# Side-chain edits in a minibinder for a bacterial DUF2200 protein

The starting design was a 70-residue, three-helix minibinder that lay against its target, a bacterial DUF2200 domain-containing protein, mainly through helix 3.

Target sequence: MSRLDDMPFAKVYPLYVAKVERKGRTKAEVDEVVTWLTGYDQRQLARHVADGTTFRDFFESADLNPRASLVTGVICGVRIEALDDELTANIRRLDKLVDEVARGRPMTKVLRAG

Starting design: SEVSGEFEKYGDLMKRLSRIAKRIVKIARKNGMTEDEVQDILLKMGDEDAWLLQQFVQDTWEDAEEAENN

Predicted complex (target, then binder):
């Protein structure tokens, strides 16, 4: 669909970690966000990073959280709920969740319970 | 080993994009642009590097606002 589809998750993952760590949060919390959204455990996540898995394959293989659509709002100038492309929406949902961690939101609020 | 080499590969890119974002944000704020205006430009470029840069711009803009408010 877009150039984003072919971007390796591994390019963004260190950005997420650095972003939350600059605000006193942790790599473990980034991994919790990813696990919540995608169902991947730590071993699977590490493999995707090492293999350079594209965002297309990353989300295609995921067991997407049924509450993913509760992740809404604006991130990087984009309103998530206005996006038509589901892959793009899921990438921005991940961006949004990580941003919430970096902004100091408690994990109990970040990980939508419904 | 392979994981370590992968981090080095993307770590250099992240440092470069961080530096670019800092200069963009500085210039944009000096000229009265809003974050939304900058983000719209990057969004319309549509390539992978512009998308990555949007992440750094958002972070850098937030940091600049916090510094001014302290």
């Amino acid at each position: 669909m877009s150039r984003l589809d072919d971007m390796p998750f591994a390019k963004v993952y260190p950005l997420y970690v650095a972003k939350v760590e600059r605000k006193g949060r942790t790599k473990a919390e980034v991994d919790e966000v990813v696990t919540w959204l995608t169902g991947y455990d730590q071993r699977q996540l590490a493999r995707h990073v090492a293999d350079g898995t594209t965002f297309r394959d990353f989300f295609e293989s995921a067991d997407l959280n049924p509450r993913a659509s509760l992740v809404t709002g604006v991130i990087c100038g984009v309103r998530i709920e206005a996006l038509d492309d589901e892959l793009t929406a899921n990438i921005r949902r991940l961006d949004k969740l990580v941003d919430e961690v970096a902004r100091g939101r408690p994990m109990t609020k970040v990980l939508r319970a419904g | 080993s392979e994981v370590s080499g992968e981090f080095e590969k993307y770590g250099d890119l992240m440092k470069r994009l961080s530096r670019i974002a800092k200069r963009i944000v500085k210039i944009a704020r000096k000229n009265g642009m809003t974050e939304d205006e900058v983000q719209d430009i990057l969004l319309k470029m549509g390539d992978e590097d512009a998308w990555l840069l949007q992440q750094f711009v958002q972070d850098t803009w937030e940091d600049a606002e916090e510094a001014e408010n302290n």

On the binder's helix 3, Trp51 sat in a largely nonpolar pocket, Gln54, Gln55 and Gln58 made hydrogen bonds, and acidic residues paired with the target's lysines and arginines. Helix 2 touched the target loop from Cys76 to Val78, and helix 1 reached target Lys11 and Leu15. All structures and binding outcomes here were computed rather than measured. Each step edited the incumbent, the best design up to that point.

Step 1. D63Y replaced a helix 3 aspartate that formed a salt bridge with target Lys23. Due to this edit, the predicted interaction was undermined, and the incumbent stayed. The variant could not be placed reliably on the target, but losing the negative charge beside a basic patch was a plausible cause.

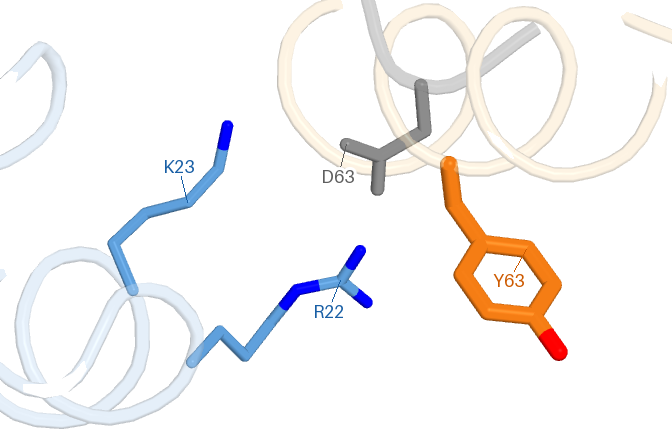
D63Y is shown near target Arg22 and Lys23, with the old side chain gray, the new one orange and the target's residues blue. In every panel, a dashed line is a polar contact in that particular model; the text follows the consensus of the predictions, so the two can differ.

Step 2. W51Q changed the helix 3 tryptophan that lay against target Leu4, Met7, Val12, Ile91 and Arg92. Relative to the incumbent, it was predicted to be detrimental to binding and was dropped. No dependable pose emerged; glutamine was probably too small and polar to stand in for an aromatic ring.

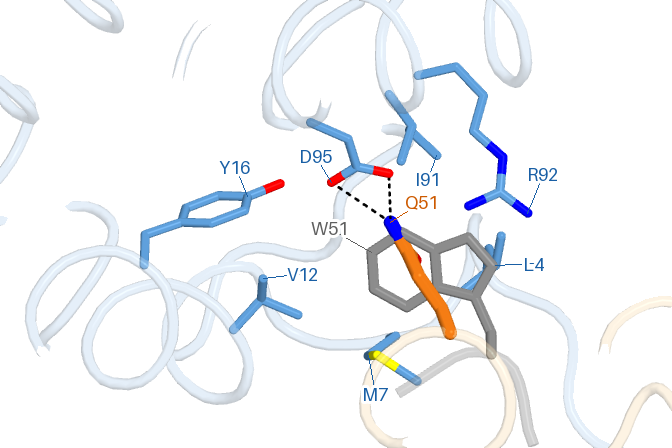
W51Q is shown among target Leu4, Met7, Val12, Ile91 and Arg92.

Step 3. Y10I/Q55R altered a helix 1 tyrosine resting on target Lys11 and a helix 3 glutamine that touched target Leu15 and hydrogen-bonded to Asp95. Versus the incumbent, the pair was predicted to bind about equally well and was not kept. Binder Ile10 met target Pro14, while binder Arg55 formed a salt bridge with target Asp95 but approached the like-charged Arg92. Gains and losses may have cancelled.

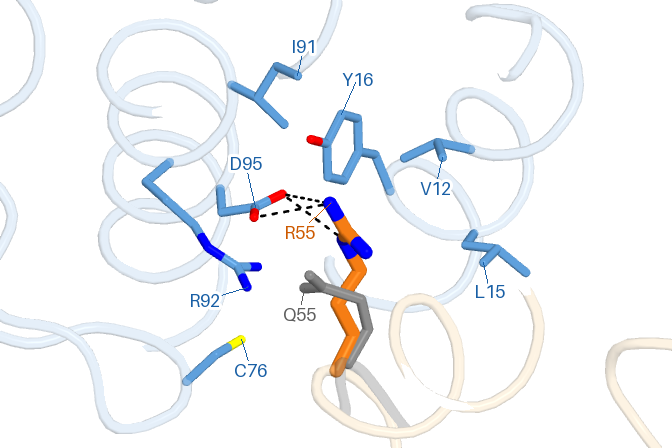
Q55R is shown near target Leu15, Arg92 and Asp95.

Step 4. E66R reversed the charge of a glutamate late in helix 3 that paired with target Lys23. With this edit in the binder, modelled affinity roughly held, and the incumbent remained. The arginine found no lasting partner, suggesting that this peripheral salt bridge contributed little.

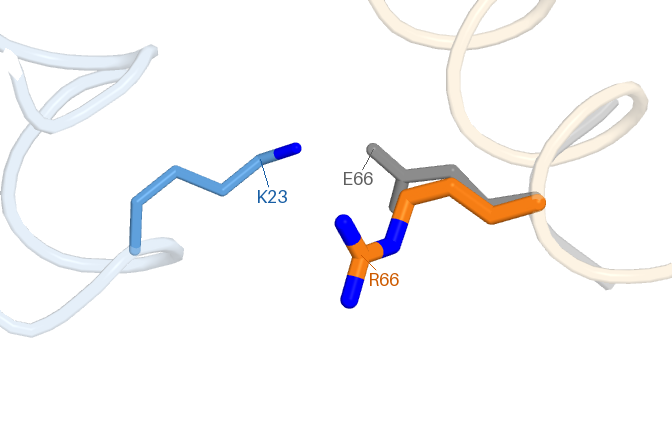
E66R is shown with target Lys23.

Step 5. Q39M exchanged a helix 2 glutamine lying against target Cys76 and Gly77. Set against the incumbent, the variant was a weaker predicted binder and was discarded. Its placement was uncertain, though the loop's backbone may suit a polar amide better than a nonpolar side chain.

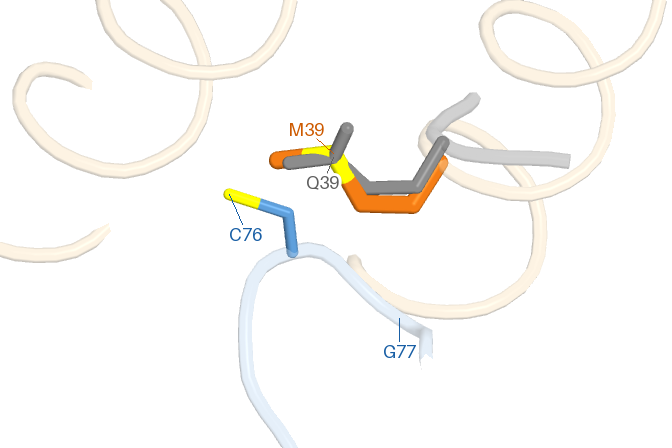
Q39M is shown beside target Cys76 and Gly77.

Step 6. V3Y/D63W changed a helix 1 valine with no persistent target contact and the aspartate paired with target Lys23. Due to these edits, the modelled interaction was undermined, and neither was kept. Without a trustworthy pose the blame could not be divided, although step 1 had also paired loss of binder Asp63 with a poorer result.

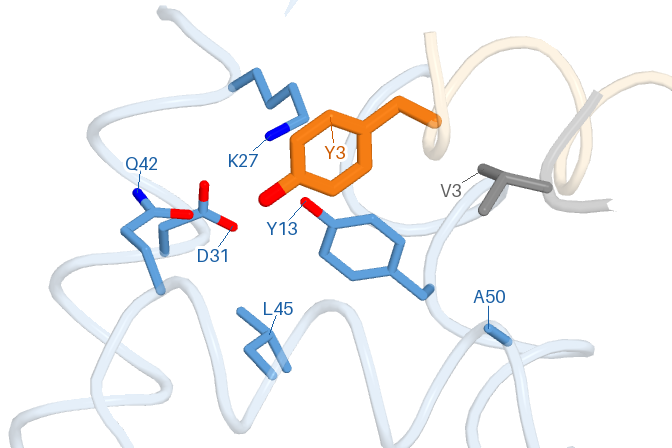
V3Y is laid onto the earlier design's pose, near target Tyr13, Leu45 and Ala50.

Step 7. Y10K put lysine in place of the helix 1 tyrosine that leaned on target Lys11. The edit was computed to be detrimental to binding relative to the incumbent, which stayed. The complex was poorly defined. Repulsion from target Lys11 would fit both this result and the apparent tolerance of uncharged isoleucine in step 3.

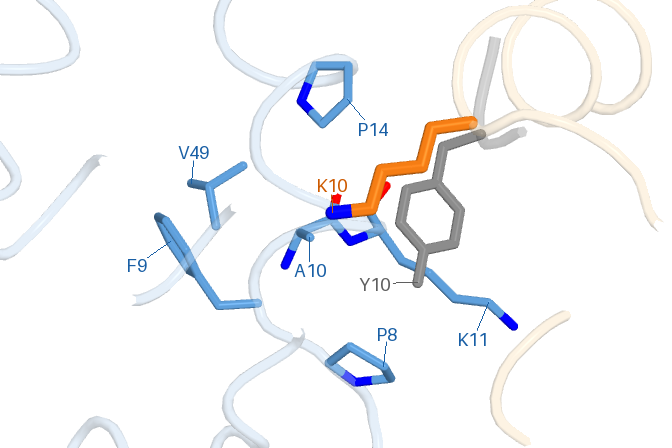
Y10K is laid onto the earlier design's pose, near target Ala10, Lys11 and Pro14.

Step 8. Q54W replaced a helix 3 glutamine that hydrogen-bonded to the target's Arg92 and Cys76 backbone. Versus the incumbent, it was predicted to bind worse and was set aside. No clear binding mode emerged, but a bulky indole probably could not reproduce the bonds of an amide, which both donates and accepts.

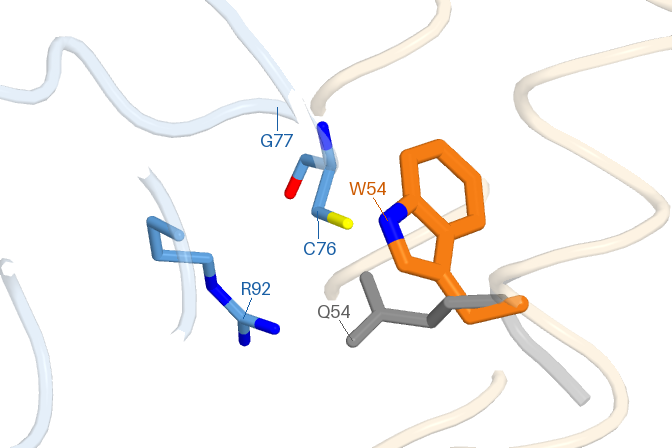
Q54W is shown with target Cys76, Gly77 and Arg92.

Step 9. Q55H changed the helix 3 glutamine that touched target Leu15 and hydrogen-bonded to Asp95. With histidine there, predicted affinity rose sharply, and the variant became the incumbent. The ring kept those contacts and also pressed against target Cys76 and Asp95, probably filling the site more snugly. Elsewhere, binder Asp49 gained a salt bridge with target Lys11, while binder Asp59 lost its bridge to target Arg22.

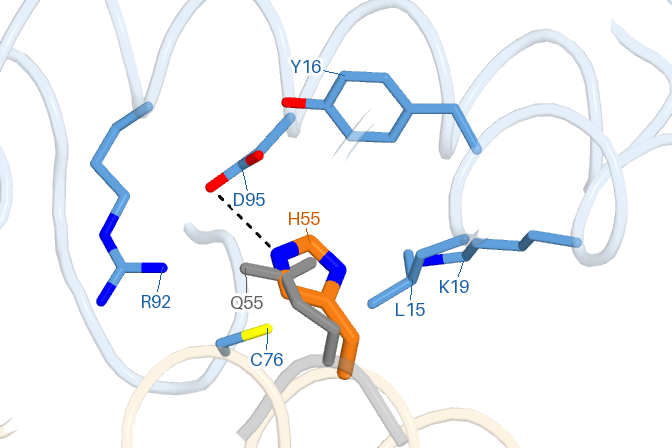
Q55H is shown among target Leu15, Lys19, Cys76 and Asp95.

Step 10. F7M replaced a helix 1 phenylalanine that, in this incumbent, covered target Tyr13, Pro14 and Val17. The variant was a roughly equivalent binder in the prediction and was not adopted. Methionine reached only target Pro14, so the ring's wider coverage seemed dispensable.

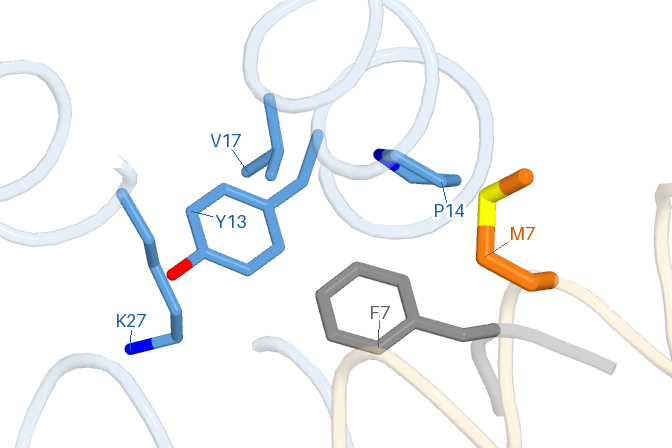
F7M is shown near target Tyr13, Pro14 and Val17.

Step 11. E2P/E6A replaced two helix 1 glutamates, the first grazing target Ala50 and the second resting on target Val49. Due to the pair, the predicted interaction was reinforced, and both edits joined Q55H in the incumbent. Binder Pro2 met target Ala46, and binder Ala6 met target Ala10 and Pro14. Uncharged side chains probably suited this nonpolar surface, and proline is well tolerated at the start of a helix, but neither edit was tested alone.

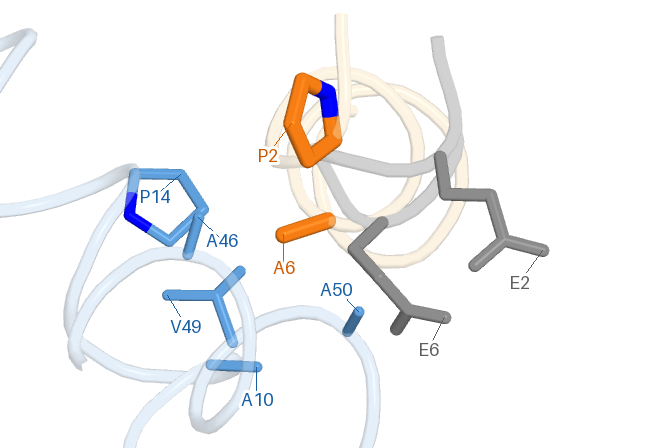
E2P/E6A is shown with target Ala10, Pro14, Ala46, Val49 and Ala50.

Step 12. Q39R/E66W changed the helix 2 glutamine beside target Cys76 and Gly77 and a helix 3 glutamate that now only brushed target Lys23. Relative to the incumbent, the pair was predicted to be highly detrimental to binding and was rejected. Binder Arg39 hydrogen-bonded to the target's Cys76 backbone, while binder Gln54 lost its bonds to that backbone and to target Arg92. The tryptophan made no stable contact. Arginine may have displaced binder Gln54, although its effect was not isolated.

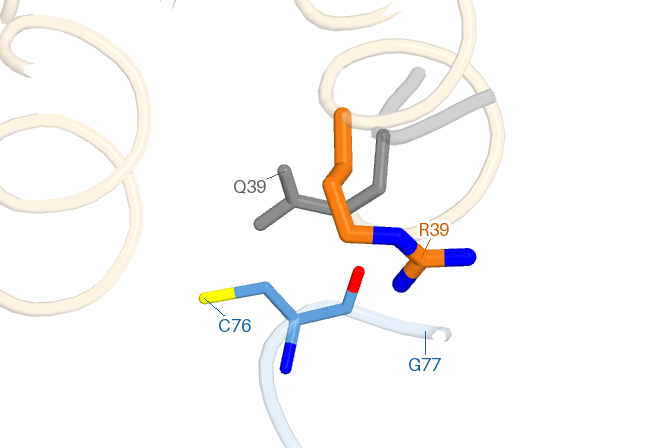
Q39R is shown beside target Cys76 and Gly77.

Step 13. M14I/H55R altered a helix 1 methionine touching target Leu15 and the helix 3 histidine, by then hydrogen-bonded to target Lys19 and Asp95. Versus the incumbent, the pair was expected to bind worse and was dropped. Binder Ile14 touched target Pro14 and Leu15. Binder Arg55 paired with target Asp95 but sat near the positive Arg92 and gave up the ring's contacts with target Leu15, Lys19 and Cys76. That trade could explain the decline, though M14I may have contributed.

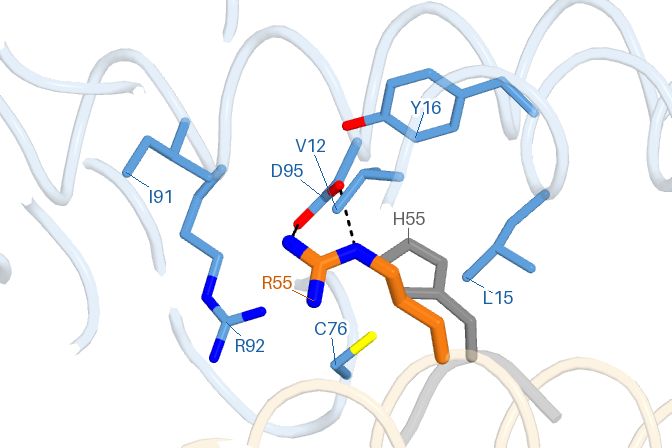
H55R is shown among target Val12, Leu15, Cys76, Arg92 and Asp95.

Step 14. D49H replaced the aspartate early in helix 3 that formed a salt bridge with target Lys11. When histidine went in, computed affinity fell, and the incumbent stayed. A hydrogen bond to that lysine remained, probably an incomplete substitute for the attraction of opposite charges.

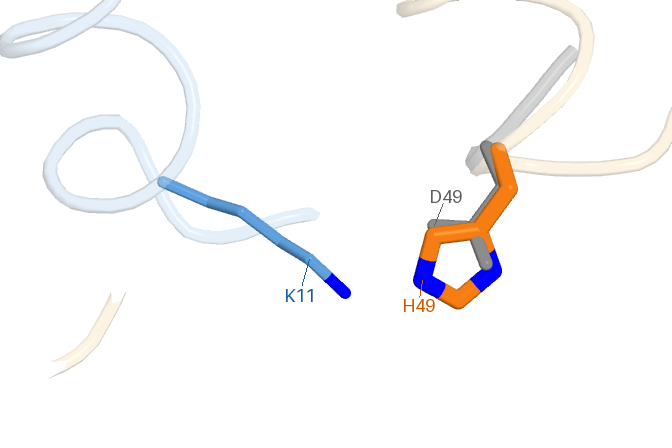
D49H is shown with target Lys11.

Step 15. D49M swapped the same partner of target Lys11 for methionine. Set against the incumbent, the variant was a far weaker predicted binder and was discarded. It had no reliable pose, but methionine offers neither charge nor good hydrogen bonding, which may be why it fared worse than histidine.

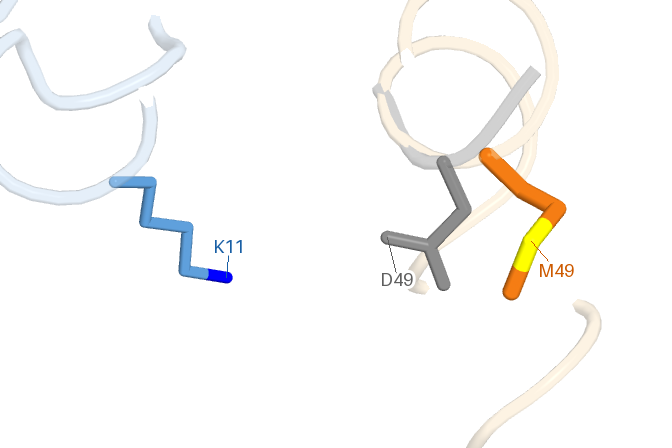
D49M is shown with target Lys11.

Step 16. W51Y exchanged the helix 3 tryptophan, then in contact with target Leu4, Met7, Ile91 and Arg92. Due to this edit, the modelled interaction was greatly reinforced, and the variant became the incumbent. Tyrosine kept those neighbours, added target Val12 and Asp95, and hydrogen-bonded to the latter. Taken with step 2, this suggested a pocket that needs an aromatic ring and rewards a well-placed hydroxyl.

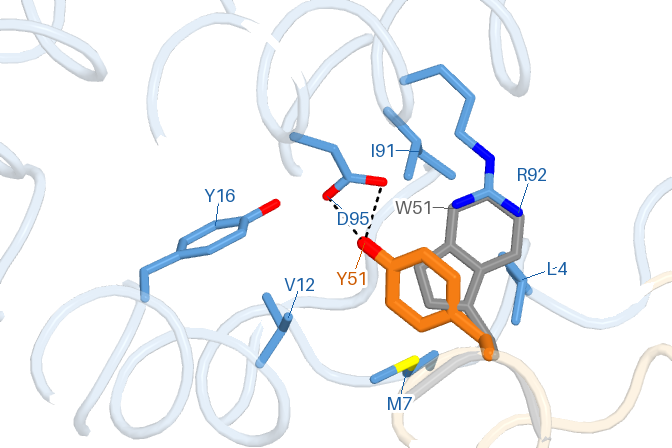
W51Y is shown among target Leu4, Met7, Val12, Ile91, Arg92 and Asp95.

The best design overall carried E2P/E6A/W51Y/Q55H and was predicted to bind far better than the start.

Final design: SPVSGAFEKYGDLMKRLSRIAKRIVKIARKNGMTEDEVQDILLKMGDEDAYLLQHFVQDTWEDAEEAENN

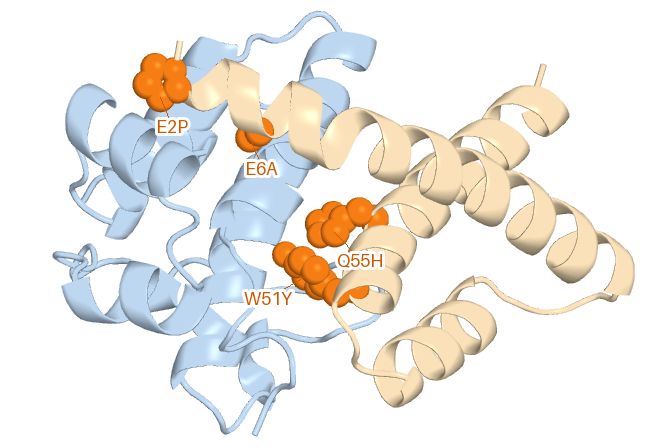
The whole final complex is shown with the target pale blue, the binder pale orange and the side chains that differ from the start as orange spheres.

The predictions favored an interface centred on binder helix 3, with rings that both pack and hydrogen-bond: tyrosine at 51, in the pocket lined by target Leu4, Met7, Val12 and Ile91, and histidine at 55, each bonded to target Asp95. Around them, they favored glutamines at binder positions 39 and 54 against the target's Cys76 loop, and aspartates at binder positions 49 and 63, facing target Lys11 and the Arg22 and Lys23 patch respectively. On binder helix 1, proline at 2 and alanine at 6 were together preferred to glutamates.

Binder positions 7 and 66 tolerated methionine and arginine respectively. The predictions argued against removing the negative charge at binder position 49 or 63, losing the ring at 51, placing lysine at 10, or crowding the target's loop with methionine at 39 or tryptophan at 54. Arginine at 39 or in place of His55 also looked unfavorable, though each was tried only alongside another edit.